The target is a CdiI immunity protein domain-containing protein from Moraxella.

Its sequence: MKKISRNHLEKLYDLETILSYLNPDIISDDVYDKLVHLSFDDYDRIIDIAYANHFESLDDINKNAFKKIINQSLNELSDEDIDYIFQSTTYFPMENSENHQFVKNLLLTIKDRFDWI

The starting nanobody, numbered sequentially along the chain: QVQLAETGGGLVQPGGARTLSCAASESDVDVIKMGWYRQAPGKPRELVAEISVSGLTIYGDSLKGRFTISRDNAANTVNLQMNNLAPEDTALYYCNAYVYVDDKMVNYWGQGTQVTVSS

Every structure and every effect on binding here is a computer prediction, not a measurement.

Our first trial combines K33->S in CDR1 with I58->P in CDR2. Per the model, binding moves sharply downward from the starting design, our baseline. The binder's K33 has a salt bridge to target E16 and a hydrogen bond to T17, while its I58 rests against target T17 and Y21. Serine has no charge to offer and proline constrains the backbone, so either could be responsible. The model finds no reliable placement for this variant.

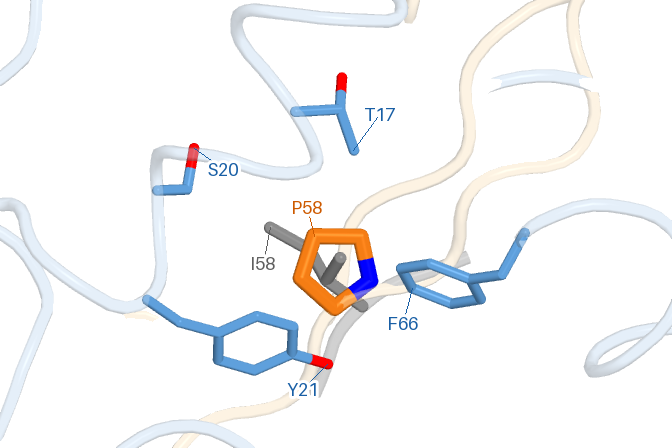
I58->P laid onto the earlier pose near target T17, S20, Y21 and F66, with the old side chain gray, the new one orange and target residues blue. In every panel, a dashed line is a polar contact in that particular model; the discussion ignores those that don't recur across predictions.

Under S54->L and I58->L, both in CDR2, predicted binding is worse. Binder position 54 trades a hydrogen bond to target D14 for nonpolar contact with D14, K68 and I69, and position 58 keeps target Y21 but lets go of T17. Covering a carboxylate while removing its partner is plausibly costly, though we cannot separate the two changes.

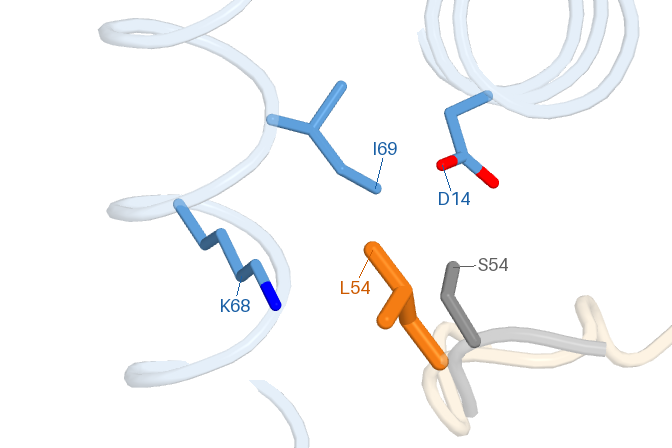
S54->L beside target D14, K68 and I69.

If we apply D30->E in CDR1 and L56->R in CDR2, binding is expected to go down. The binder's E30 preserves the salt bridge to target R6. L56, however, sits in a largely hydrophobic pocket of target T17, I18, A65, F66 and I69, and arginine abandons it to pair with D14. The pose shifts, and binder S52 and S54 lose their hydrogen bonds to D14. The new salt bridge seems poor compensation.

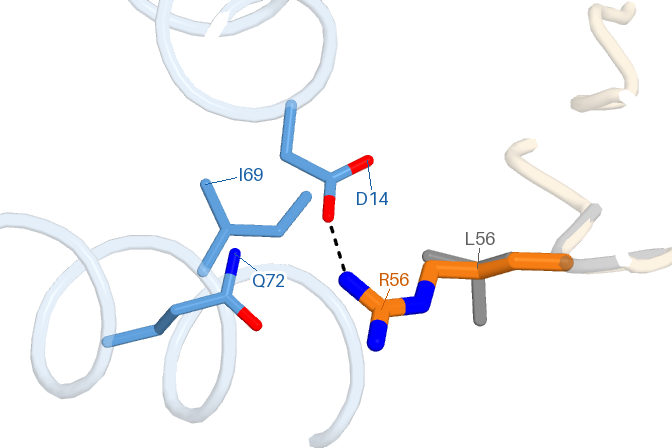
L56->R near target D14, I69 and Q72, with the old binder laid onto the new pose.

The predicted effect of T57->L in CDR2, judged against the baseline, is a reduction. Threonine hydrogen-bonds to target N62, whereas leucine only leans against it. Elsewhere, binder S52 loses its bond to target D14, and framework D61 loses its bond to the backbone of target S28. The extra bulk may disturb how the binder sits.

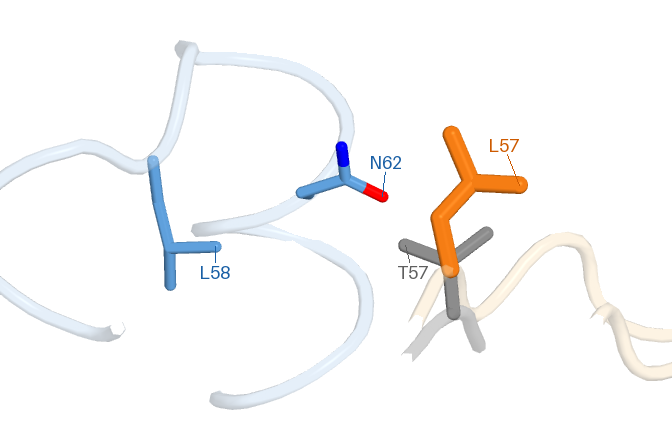
T57->L with target L58 and N62.

Now to CDR3, where Y100->F moves modelled binding neither up nor down. Either ring lies against target L9, so the tyrosine hydroxyl appears dispensable.

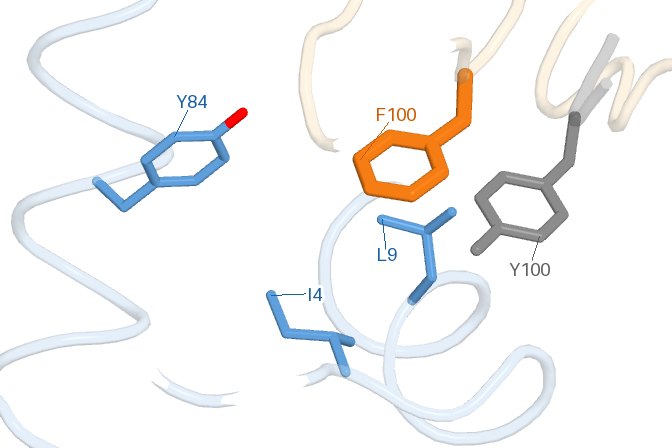
Y100->F among target I4, L9 and Y84.

Under I32->V in CDR1 and M105->E in CDR3, predicted binding is essentially unaffected. Binder position 32 switches from target E10 to L9 and Y13. Position 105 gives up L9 but stays against Y13 and adds a hydrogen bond to it. Gains and losses may simply cancel.

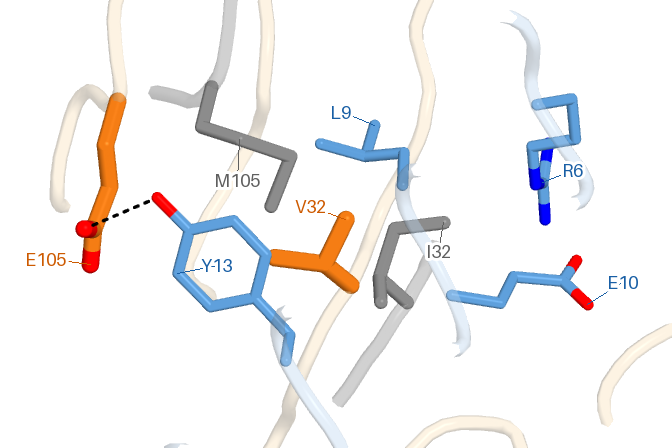
I32->V and M105->E facing target R6, L9, E10 and Y13.

If the binder takes L56->I and I58->V, binding is predicted to fall. Of the pocket that leucine fills, I56 touches only target A65, and the shorter V58 has no lasting hold on target T17 or Y21. The pose shifts too. Both new residues are hydrophobic, which suggests that shape and reach matter here as well.

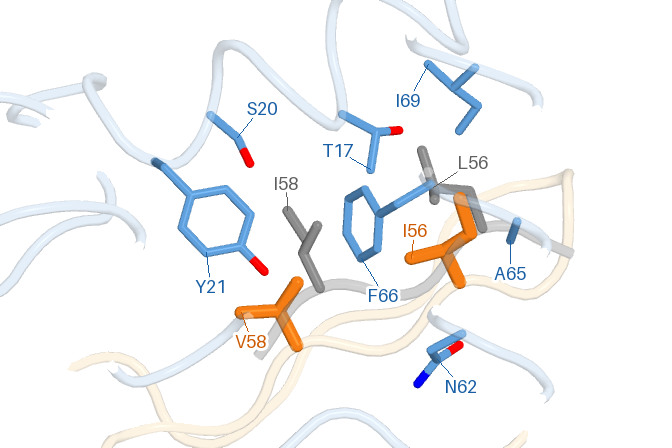
L56->I and I58->V with target T17, S20, Y21, N62, A65, F66 and I69.

The computed effect of S52->Y in CDR2 is a large reduction. The binder's serine hydrogen-bonds to target D14, and with tyrosine the model cannot settle on a trustworthy complex. Probably there is no room for a ring so close to the target helix.

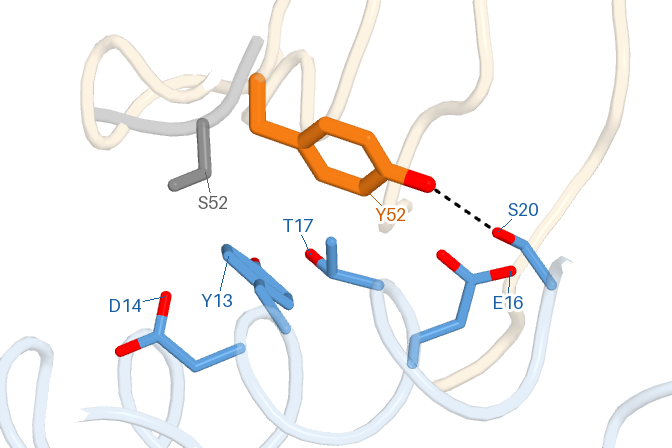
S52->Y near target Y13, D14, E16, T17 and S20.

With I32->L and S52->T, the model has binding moving strongly upward. Binder position 32 leaves target E10 for R6 and the hydrophobic L9. T52 keeps the hydrogen bond to target D14 and, with its extra methyl group, fits against D14 and T17. Framework D61 also gains a hydrogen bond to target H54. Snugger packing is a reasonable explanation, though neither change can claim it alone. We carry both forward as the new baseline.

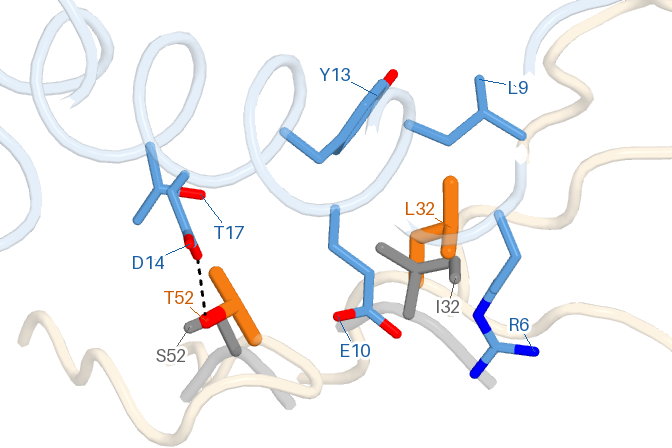
I32->L and S52->T along target R6, L9, E10, Y13, D14 and T17.

Under L32->R and T52->S, predicted binding is much worse, and no dependable pose emerges. These changes remove the leucine that meets target R6 and L9 and the methyl group beside D14 and T17. Since the starting design docks with serine at 52, suspicion falls mainly on arginine, which would bring positive charge close to target R6.

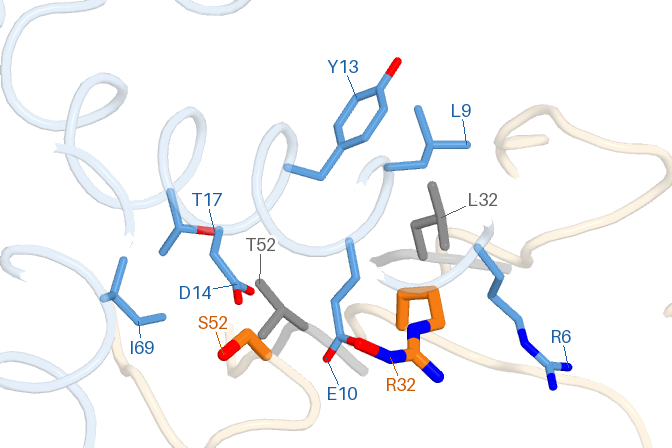
L32->R and T52->S with target R6, L9, E10, Y13, D14, T17 and I69.

If T57->A is applied, binding is expected to go up. The binder loses its hydrogen bond to target N62, alanine only grazes N62 and F66, and binder Y98 slips off target Y13. The contacts do not explain the gain, but given the leucine result, this position may simply prefer little bulk. A57 joins the baseline.

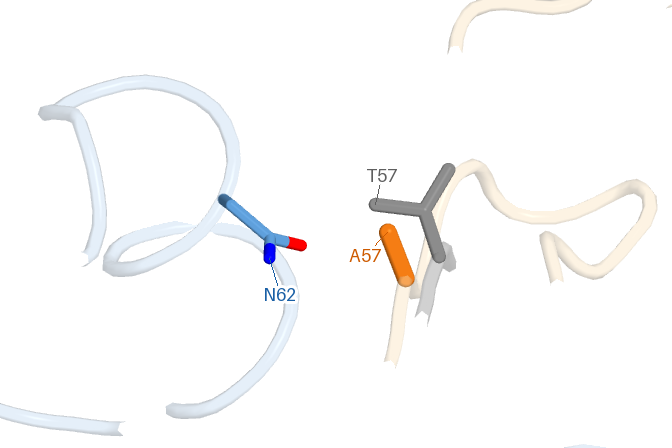
T57->A next to target N62.

The predicted effect of Y100->W on this baseline is neutral. Tryptophan meets target L9 just as tyrosine does, with no new partner for its larger ring, and we keep tyrosine.

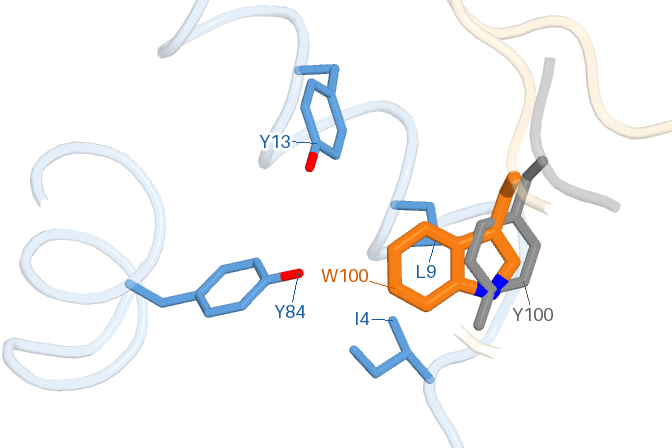
Y100->W among target I4, L9, Y13 and Y84.

After L32->W and A57->H, computed binding moves steeply downward. In the current baseline, binder L32 lies against target L9 and Y13; tryptophan contacts R6 and E10 instead. Histidine merely brushes target I61, N62 and A65. Meanwhile binder T52 and L56 lose packing against target D14, and L56 also loses I18. One or both bulky rings may be prying CDR2 out of place.

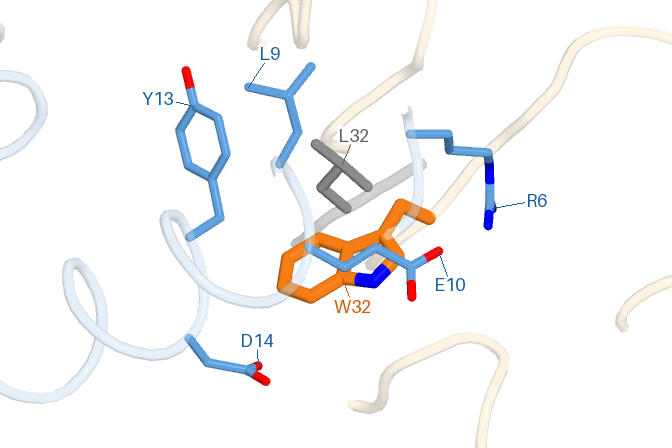
L32->W beside target R6, L9, E10, Y13 and D14.

Under Y100->W and N107->D, both in CDR3, modelled binding is about the same. W100 reaches target I4 as well as L9, to no evident benefit, while binder position 107 makes no persistent contact as either residue.

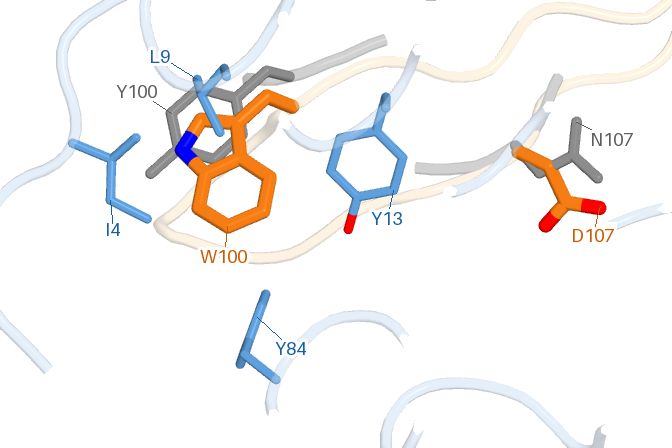
Y100->W and N107->D, with target I4, L9, Y13 and Y84.

If we introduce L56->E and A57->D, binding is predicted to drop sharply, and the model offers no convincing pose. Binder L56 fills the pocket around target I18, A65, F66 and I69 and also touches D14, while A57 skims its edge. Adjacent carboxylates would probably be costly to bury there, and could be repelled by D14.

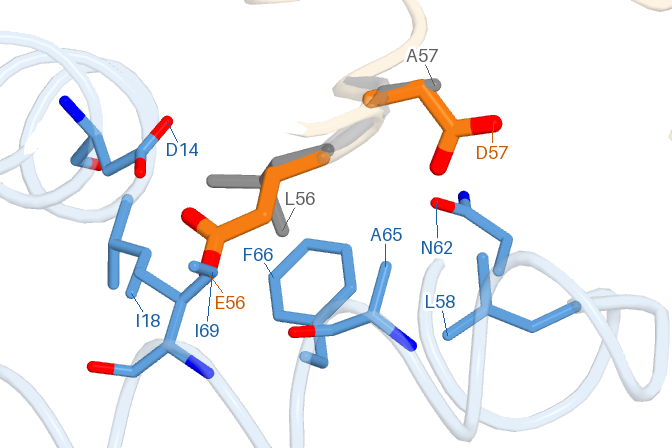
L56->E and A57->D laid onto the earlier pose, near target D14, I18, L58, N62, A65, F66 and I69.

The expected effect of A57->S in CDR2 with K104->A in CDR3 is neutral. S57 makes a backbone hydrogen bond with target N62, and binder position 104 has no regular partner before or after. That fits the idea that small size matters more at 57 than a hydrogen bond does.

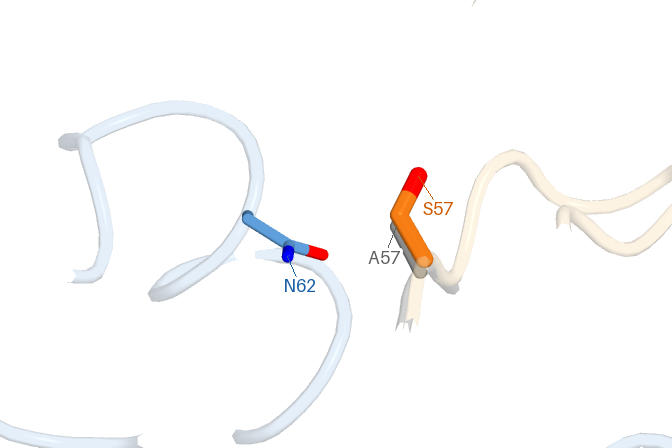
A57->S next to target N62.

Per the model, Y98->K with Y100->W in CDR3 moves binding upward. W100 now lies against target Y13 as well as L9, while binder position 98 has no sustained contact as either tyrosine or lysine. Tryptophan alone is neutral on this same baseline, so lysine appears to matter, by itself or in combination. It might free room for the ring or suit the acidic target surface, but the contacts do not tell us. Both changes enter the baseline.

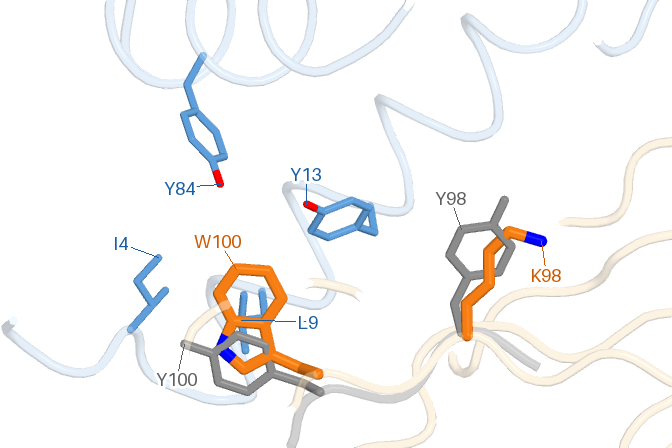
Y98->K and Y100->W, with target I4, L9, Y13 and Y84.

Under V29->T in CDR1, predicted binding is practically unchanged. Valine makes only glancing contact with target R6, and the threonine variant forms a backbone hydrogen bond with it. A bond at this edge of the interface may add little over one to water, and we keep valine.

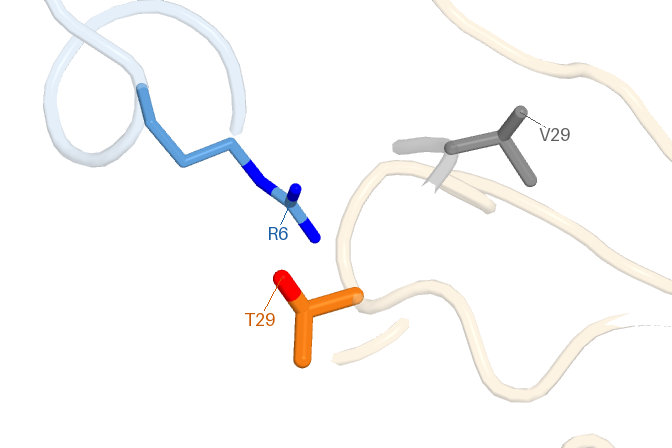
V29->T beside target R6, with the old binder laid onto the new pose.

The best design overall therefore carries I32->L, S52->T, T57->A, Y98->K and Y100->W. It is predicted to bind far better than the start, and the model is confident about its interface.

Its sequence: QVQLAETGGGLVQPGGARTLSCAASESDVDVLKMGWYRQAPGKPRELVAEITVSGLAIYGDSLKGRFTISRDNAANTVNLQMNNLAPEDTALYYCNAKVWVDDKMVNYWGQGTQVTVSS

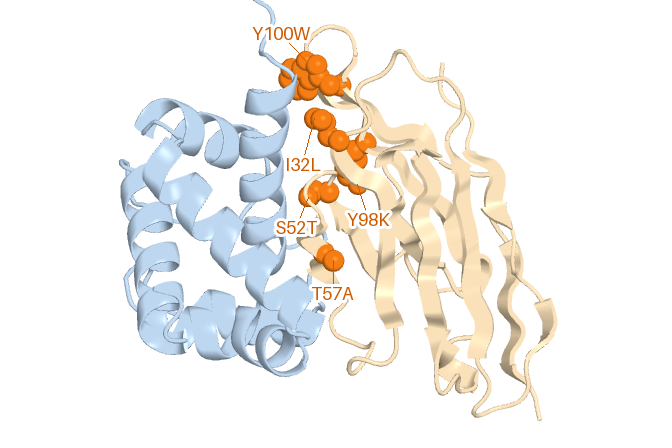
The whole final complex, with the target pale blue, the binder pale orange and side chains that differ from the start as orange spheres.

So what does this target want? The predictions favor an interface centered on CDR2. Binder L56 fills the pocket of target T17, I18, A65, F66 and I69, and I58 covers T17 and Y21. Small hydroxyl side chains, T52 and S54, hydrogen-bond to target D14, and position 57 does best with alanine or serine.

Along the target helix bearing L9 and Y13, the model favors a medium-sized aliphatic residue at binder position 32 and accepts any of the tested aromatics at 100, with the best result from W100 paired with K98. Around this core, the best design retains binder D30 against target R6, K33 against E16 and T17, and framework L47 and D61 against the loop carrying I26 and S28, although none of these is tested alone.

The predictions argue against bulk at binder positions 52 and 57. With less certainty, because the changes come in pairs, they also discourage charge or a different branching at 56, arginine or tryptophan at 32, a hydrophobe at 54, and replacing K33 or I58. Here, side chains that fit the available space tend to fare better than those that merely add a polar bond.